Substitutions in a nanobody against an HxlR family regulator

A small alanine at the end of a helix marks this site on the HxlR family transcriptional regulator from Nitrososphaera. In the starting design, the nanobody's CDR1 loop hydrogen-bonded to that alanine's backbone and gathered side chains around it. All structures and binding effects described here are computed predictions, and experiments might show something different.

Target: MERRVHMSIVLDKSSGGFAGATGIARVLGKKWALLILENISAREAARFDDLKRALEGISSTVLSERLKELEHESLVVKKIYKRPPKIEYKLSDSARELQSIMDEIGRWQVRWKREKNLLKGGEGKMQLL

Starting nanobody: QVQLVESGGGVVQPGRSLRLSCAASHFILSRFDIGWYRQAPGKQRELVARIDRNSGTTNYADSVKGRFTISRDNSKNTMYLQMNSLKPEDTAVYYCAAELTTLLGDTNSYWGQGTQVTVSS

Predicted starting complex, target first:
């Protein structure tokens, strides 16, 4: 079973690269999508205004569109309450698995920045701490 | 709204111990870089201790190494600062902080109101 066979298929030009074979990359690659998921994951219950304040510069229209897209892809669950009336957003079970993947990217990012800074240090000196 | 509430401050004699607590509400503390800062009168706020969420690594100011221990209890959504062998120079308002550094590198910071620690005879 070849590890790279599906990469060739994904890069087929029939759909602009990832769009036809990688629905998740299309969703997660949109501006704000990952930041919205990170901010929802950080809260016991995320409300629209909480997310808008946390995501400096996002418009209400864009935030609404992204939340609908993430809900459609089953990454976010909208909870509607009657008493008092409110709407909260949470990660789906599927998104919790993605959260683990994002945490691993975060850990890798620490190492990547460290290695990049060492290489940019001019002499290429290795310093492990 | 997200809130951090410190407790456990007070007046103690040199050489004694205190344990500060920081309870988080409305957010999941384990999802943040968390730490304790302090500000003495007329001085700038300085880092005391920190836990990085990604690495789990603790970092301490040189002035408190070996005397202070930061910890976290995720089941209680609370972090702690154990302060042993207190000295008069540890007198300050202590703040807990939670910082979310996103994959894009932006940092959102949230702060408690502070708790006074006074070390004097």
């Amino acid at each position: 079973m070849e590890r790279r066979v599906h990469m060739s298929i994904v890069l087929d030009k029939s759909s602009g690269g990832f769009a036809g074979a990688t629905g998740i990359a299309r969703v997660l690659g949109k501006k704000w999508a990952l930041l919205i998921l990170e901010n929802i994951s950080a809260r016991e219950a995320a409300r629209f205004d909480d997310l808008k304040r946390a995501l400096e510069g996002i418009s209400s229209t864009v935030l609404s569109e992204r939340l609908k897209e993430l809900e459609h892809e089953s990454l976010v669950v909208k909870k509607i309450y009657k008493r008092p009336p409110k709407i909260e957003y949470k990660l789906s079970d599927s998104a919790r698995e993605l959260q683990s993947i994002m945490d691993e990217i975060g850990r890798w990012q620490v190492r990547w920045k460290r290695e990049k800074n060492l290489l940019k240090g001019g002499e290429g000196k290795m310093q492990l701490l | 709204q997200v809130q951090l509430v410190e407790s456990g401050g007070g007046v103690v004699q040199p050489g004694r111990s205190l344990r500060l607590s920081c309870a988080a509400s409305h957010f999941i503390l384990s999802r943040f870089d968390i730490g304790w800062y302090r500000q003495a009168p007329g001085k700038q706020r300085e880092l005391v201790a920190r836990i990085d969420r990604n690495s789990g690594t603790t970092n301490y100011a040189d002035s408190v190494k070996g005397r202070f221990t930061i910890s976290r209890d995720n089941s209680k959504n609370t972090m702690y600062l154990q302060m042993n062998s207190l000295k008069p120079e540890d007198t300050a308002v202590y703040y807990c902080a939670a910082e979310l550094t996103t994959l894009l590198g932006d940092t959102n910071s949230y702060w408690g109101q502070g708790t006074q620690v006074t070390v004097s005879s």

Numbering runs sequentially along each chain, without an antibody scheme. Each variant was made from the best design so far and compared with it, and all substitutions were in the nanobody.

1. Ile28→Leu/Phe32→Val changed two CDR1 residues that rested on target Ala42. Ile28 also bonded to it, backbone to backbone, and touched target Arg43 and Glu44. The variant was predicted to bind worse and was dropped. It could not be placed reliably on the target, so contacts offered no explanation.

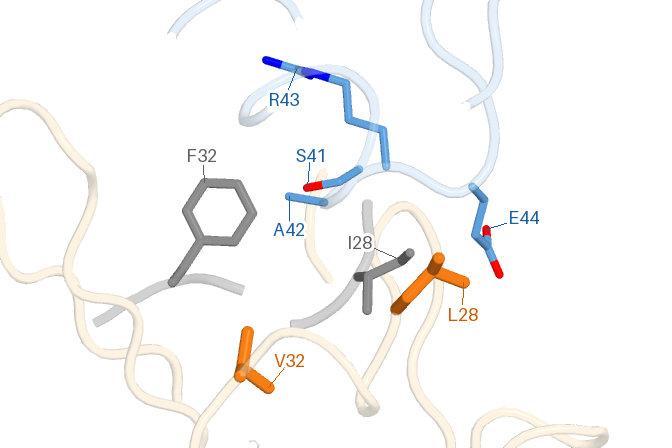
Ile28→Leu/Phe32→Val beside target Ser41 to Glu44, with old side chains in gray, new ones in orange and target residues in blue. Each close-up shows one of several predicted models, with close polar atoms joined by dashes; only those that persist from model to model count as bonds in the text.

2. Arg31→Lys/Thr102→Ile replaced an arginine that formed a salt bridge with target Asp103, hydrogen-bonded to target Ser41 and touched target Ala42 and Gln99. Thr102, in CDR3, lay against target Leu35. Predicted affinity decreased, and no dependable structure emerged. Lysine keeps the charge but offers fewer hydrogen bonds, which may have mattered, though either substitution could be responsible.

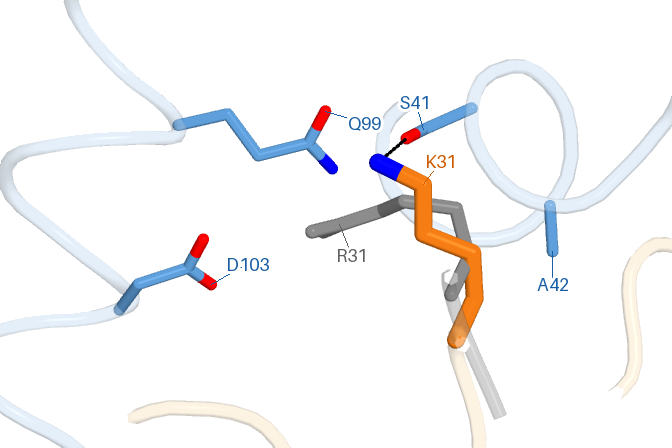
Arg31→Lys with target Ser41, Ala42, Gln99 and Asp103.

3. Phe32→Tyr/Tyr110→Phe added a hydroxyl to the ring facing target Ala42 and removed one from the residue hydrogen-bonded to target Arg43. The pair came out behind in the prediction. Its binding geometry was too uncertain to show why.

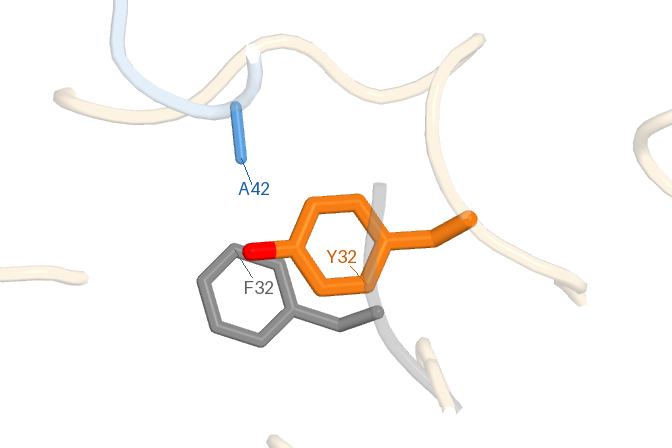
Phe32→Tyr next to target Ala42.

4. Arg31→Leu/Phe32→Leu replaced both the arginine paired with target Asp103 and the ring on target Ala42. This was predicted to destabilize the complex. No trustworthy arrangement was found, but leucine cannot form a salt bridge, which is one possible cause.

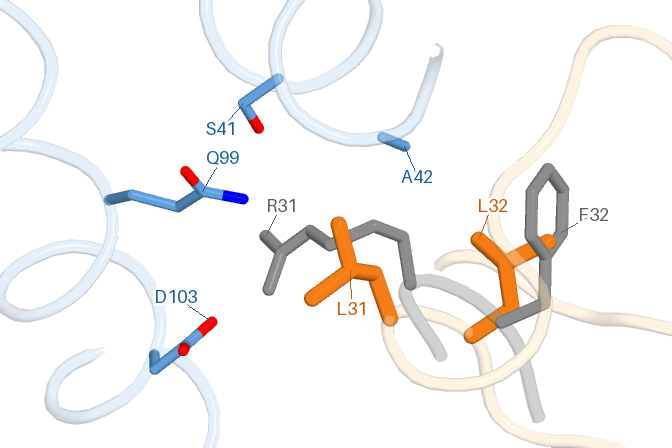
Arg31→Leu/Phe32→Leu among target Ser41, Ala42, Gln99 and Asp103.

5. Ile28→Thr altered only the side chain lying along target Ala42, Arg43 and Glu44. The substitution was expected to hurt, so the starting design remained the best so far. The new contacts were uncertain, although a smaller, more polar residue plausibly covered this stretch less well.

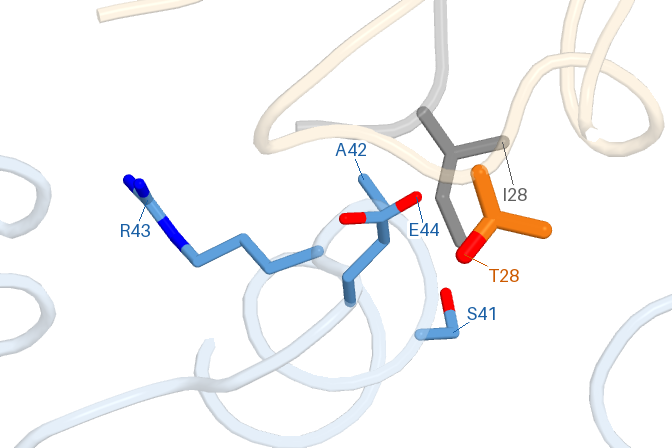
Ile28→Thr alongside target Ser41 to Glu44.

6. Asn54→Tyr enlarged a CDR2 residue that sat against target Gly106 and Arg107. Predicted affinity increased greatly, and this became the best design so far. Tyrosine kept those contacts and also reached target Asp103. Glycine leaves an open patch on a helix, and a broad ring probably covered it well. The nanobody also shifted: Arg31 gained a salt bridge to target Glu38, Leu100 met target Ala42 and Thr102 met target Leu34, while Ile28 left target Glu44.

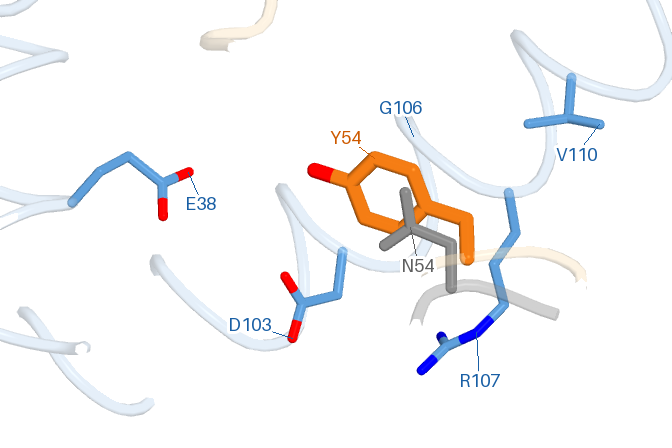
Asn54→Tyr with target Glu38, Asp103, Gly106, Arg107 and Val110.

7. Ile28→Asn/Asp52→Glu changed the isoleucine on target Ala42 and Arg43, along with a CDR2 aspartate that grazed target Val110. Predicted binding was about the same, and the pair was not kept. Asn28 lost the packing but preserved the backbone bond to target Ala42, which may have sufficed here. Glu52 stayed at the margin.

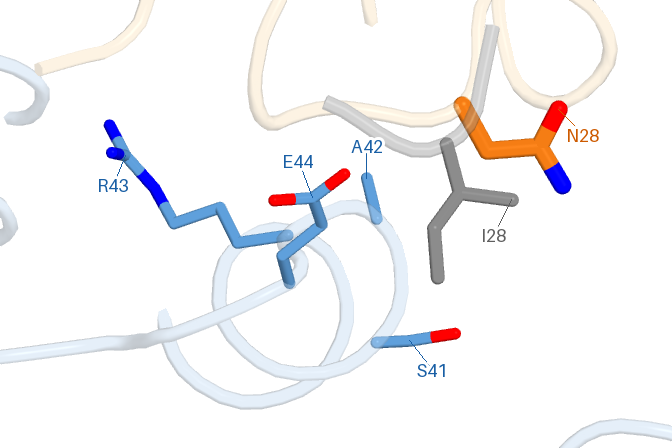
Ile28→Asn beside target Ser41 to Glu44.

8. Asn108→Asp/Tyr110→Leu replaced two CDR3 residues hydrogen-bonded to target Asn39. Asn108 also touched target Leu35 and bonded to the backbone of target Ala54, while Tyr110 bonded to target Arg43. The variant was predicted to bind worse. Asp108 only skimmed the surface, Leu110 made no lasting contact, and His26 lost its backbone bond to target Glu44. The missing hydrogen bonds were a likely cause.

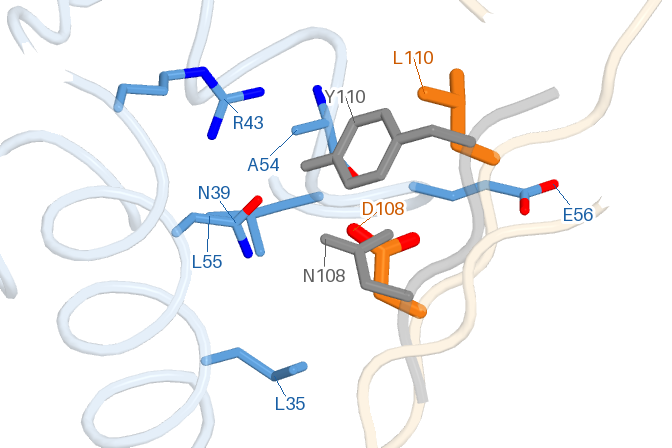
Asn108→Asp/Tyr110→Leu near target Leu35, Asn39, Arg43 and Ala54.

9. His26→Gly/Asn108→Thr removed the side chain of a CDR1 residue whose backbone bonded to target Glu44, and replaced the asparagine contacting target Leu35, Asn39 and Ala54. The pair came out level in the prediction and was set aside. Gly26 kept the backbone bond, while Thr108 bonded to target Asn39 and leaned on target Ala54, apparently preserving enough of the interface.

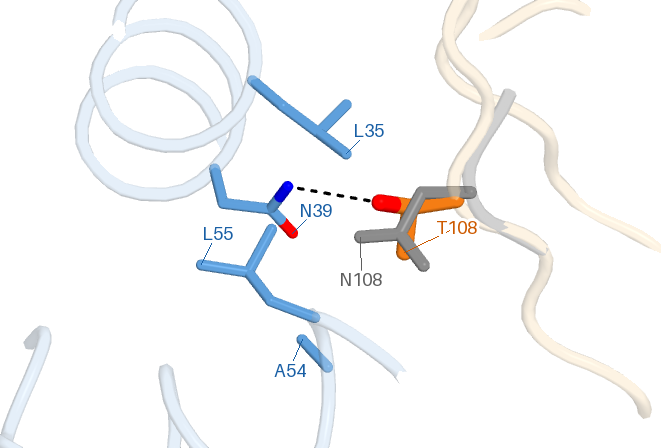
Asn108→Thr with target Leu35, Asn39, Ala54 and Leu55.

10. Thr101→Asn/Asp106→Gln changed a CDR3 threonine with no lasting target contact and an aspartate that brushed target Leu35. The pair was predicted to stabilize the complex and was carried forward. Asn101 remained unengaged, whereas Gln106 settled against target Leu35 and hydrogen-bonded to the backbone of target Ala54. A neutral side chain may suit that leucine better than a charged one, although neither substitution was tested alone. Among other adjustments, Arg31 traded its salt bridge with target Glu38 for a hydrogen bond to target Ser41.

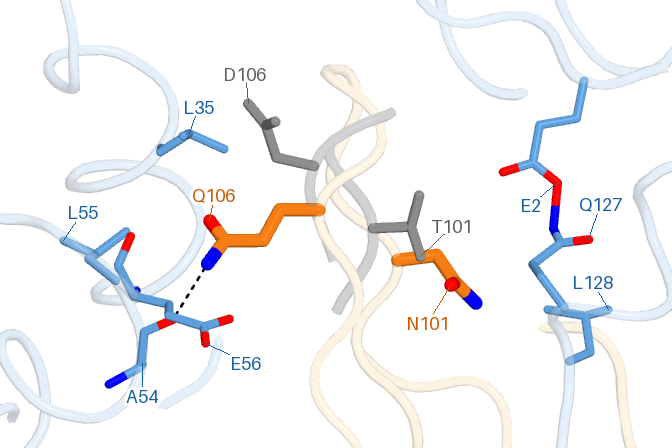
Thr101→Asn/Asp106→Gln with target residues including Leu35, Ala54, Leu55 and Glu56.

11. His26→Gly/Leu104→Ser trimmed the histidine bonded to target Glu44 and a CDR3 leucine resting on target Leu35. Predicted affinity hardly moved, and neither substitution was retained. The backbone bond survived again, and Ser104 made only glancing contact, suggesting that the two original side chains contributed little.

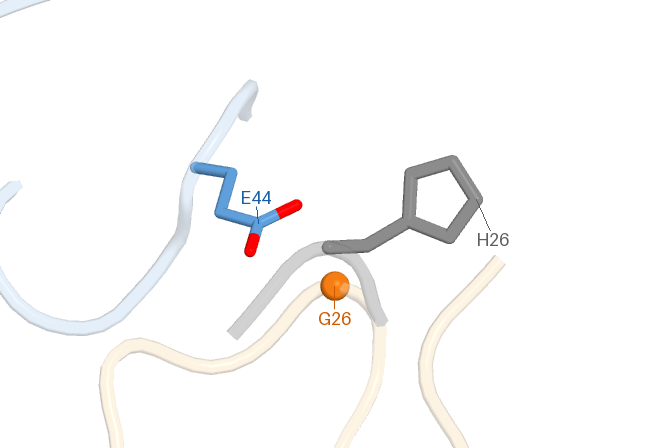
His26→Gly next to target Glu44.

12. His26→Gly/Ile28→Asn changed the residues that bonded to the backbones of target Glu44 and Ala42, with Ile28 also covering target Ala42 to Glu44. This combination came out behind in the prediction. Both backbone bonds persisted, but Asn28 packed only against target Ala42. It also bonded to the backbone of target Ser41, while Arg31 lost its bond to that serine. Each substitution had appeared in a neutral variant, so the cost probably depended on their pairing or on the surrounding design.

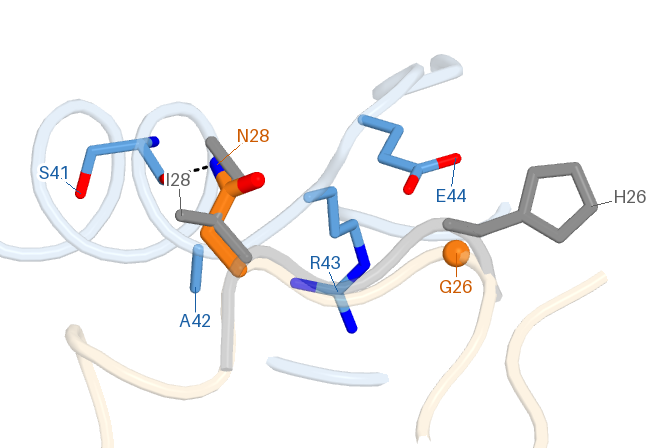
His26→Gly/Ile28→Asn along target Ser41 to Glu44.

13. Tyr54→His/Gly105→Arg replaced the ring spanning target Asp103, Gly106 and Arg107, plus a CDR3 glycine with no regular partner. The changes were expected to hurt binding. His54 no longer reached target Asp103, and Arg105 found no stable contact. The smaller ring may have covered too little of the helix, though losing glycine could also have strained CDR3.

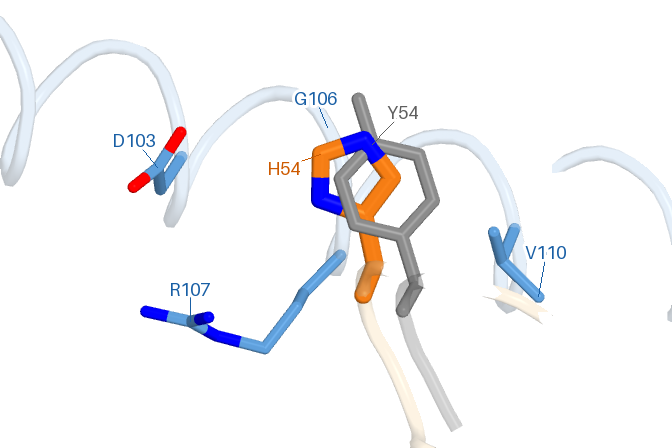
Tyr54→His with target Asp103, Gly106, Arg107 and Val110.

14. Ile28→Val/Asp33→Asn shortened the side chain on target Ala42, Arg43 and Glu44 and neutralized a CDR1 aspartate that did not engage the target. Predicted binding was essentially unchanged, so the best design so far stood. Valine reproduced the isoleucine's contacts, probably because it is similarly branched and hydrophobic, and Asn33 stayed out of the interface.

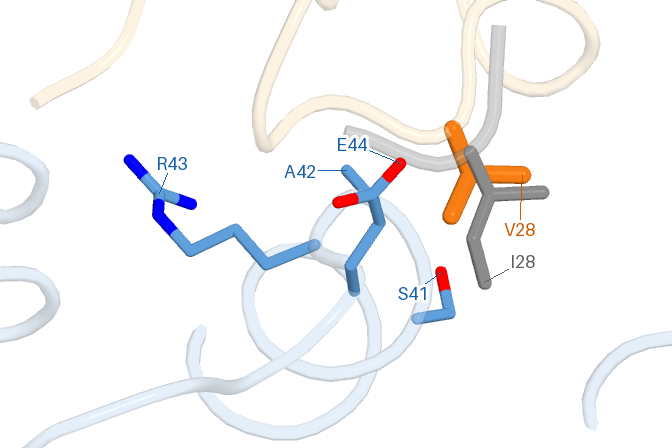
Ile28→Val beside target Ser41 to Glu44.

15. Leu103→Glu put a charge on a CDR3 residue that nestled against target Met102 and Ile105 and bonded through its backbone to target Glu38. Predicted affinity decreased. Glu103 held no steady contact, and the nanobody shifted, separating Ile28 from target Glu44 and Thr102 from target Glu38. A carboxylate was probably a poor match for a hydrophobic patch with an acidic neighbor.

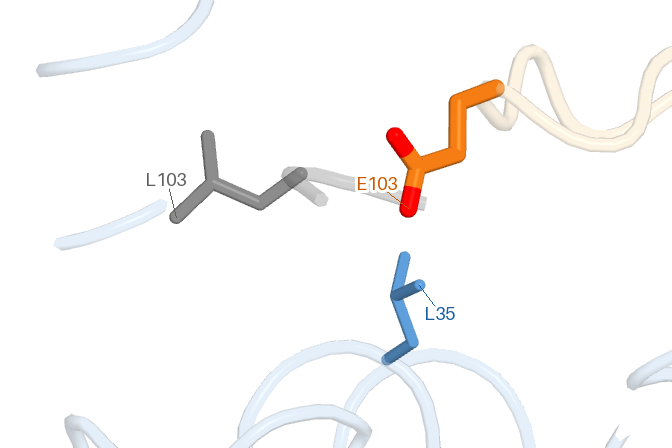
Leu103→Glu near target Leu35, with the previous nanobody superimposed on the new pose.

16. Leu104→Val/Gln106→Met changed two residues lying on target Leu35, the glutamine also bonding to the backbone of target Ala54. The variant was predicted to bind better and became the best design so far. Val104 touched both target Leu34 and Leu35, while Met106 had no lasting contact. Elsewhere, Arg31 regained its salt bridge to target Glu38, Leu103 lost its backbone bond to that glutamate, and Ser55 met target Val110. The gains apparently outweighed the lost hydrogen bonds, but the two substitutions' shares could not be separated.

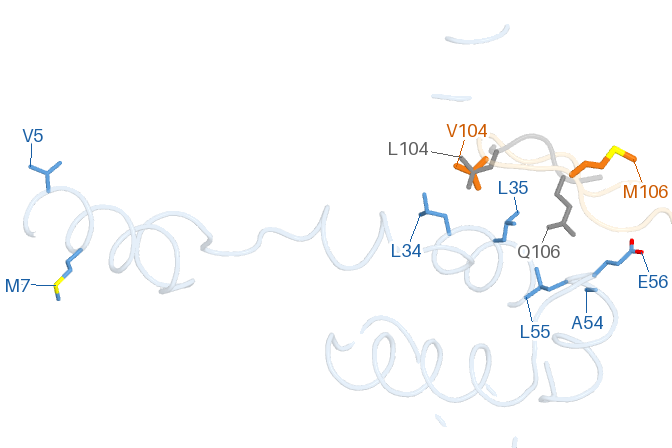
Leu104→Val/Gln106→Met with target residues including Leu34, Leu35 and Ala54.

17. His26→Gly/Arg53→Gly removed the histidine bonded to target Glu44 and a CDR2 arginine that formed salt bridges with target Glu38 and Asp103. The pair was predicted to destabilize the complex severely and was discarded. Gly53 had no stable contact, Gly26 lost its backbone bond, Arg31 parted from target Glu38, and Ser55 left target Val110. Since His26→Gly had been tolerated in variants 9 and 11, the missing arginine was the likelier cause, though it was not tested alone.

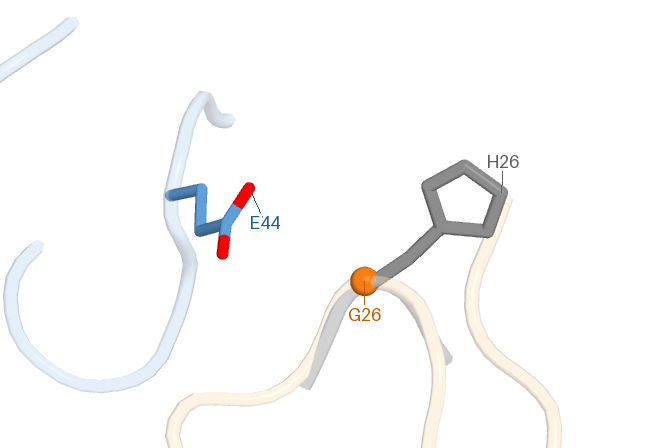
His26→Gly beside target Glu44.

The best design overall was variant 16, which carried Asn54→Tyr/Thr101→Asn/Leu104→Val/Asp106→Met relative to the start. It was predicted to bind far better than the starting nanobody, and its interface was modelled with confidence.

Final nanobody: QVQLVESGGGVVQPGRSLRLSCAASHFILSRFDIGWYRQAPGKQRELVARIDRYSGTTNYADSVKGRFTISRDNSKNTMYLQMNSLKPEDTAVYYCAAELNTLVGMTNSYWGQGTQVTVSS

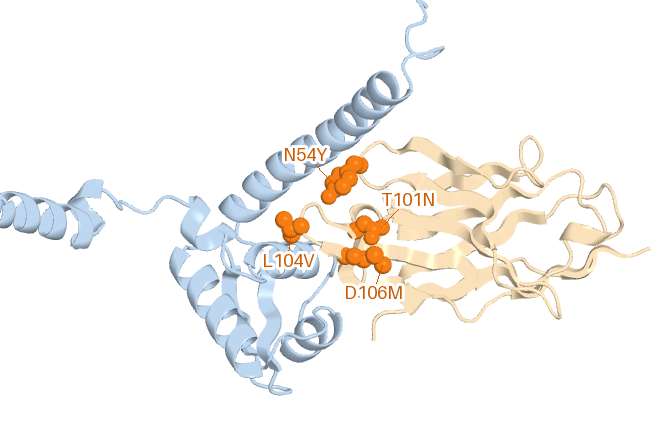
The whole final complex, with the target in pale blue, the nanobody in pale orange and side chains that differ from the start as orange spheres.

Against this target, the predictions favored a large aromatic side chain at nanobody position 54, lying over target Gly106 and reaching target Asp103 and Arg107. Tyrosine there was the only single substitution to give a large predicted gain. They also favored arginines at nanobody positions 31 and 53, facing the acidic pair of target Glu38 and Asp103, although that evidence came from contacts and paired substitutions.

In CDR3, the preferred design placed hydrophobic Leu103 against target Met102 and Ile105, and compact Val104 against target Leu34 and Leu35. Nanobody positions 108 and 110 held neutral residues able to form hydrogen bonds. In CDR1, the predictions favored backbone bonds to target Ala42 and Glu44, supported by isoleucine or valine at position 28 and phenylalanine at 32. The side chain at 26 seemed to matter less.

The predictions argued against putting an acid at nanobody position 103, removing either arginine, or giving up the hydrogen bonds at 108 and 110 together. Polar residues at 28 were risky, with one such variant tolerated and the others predicted to bind worse.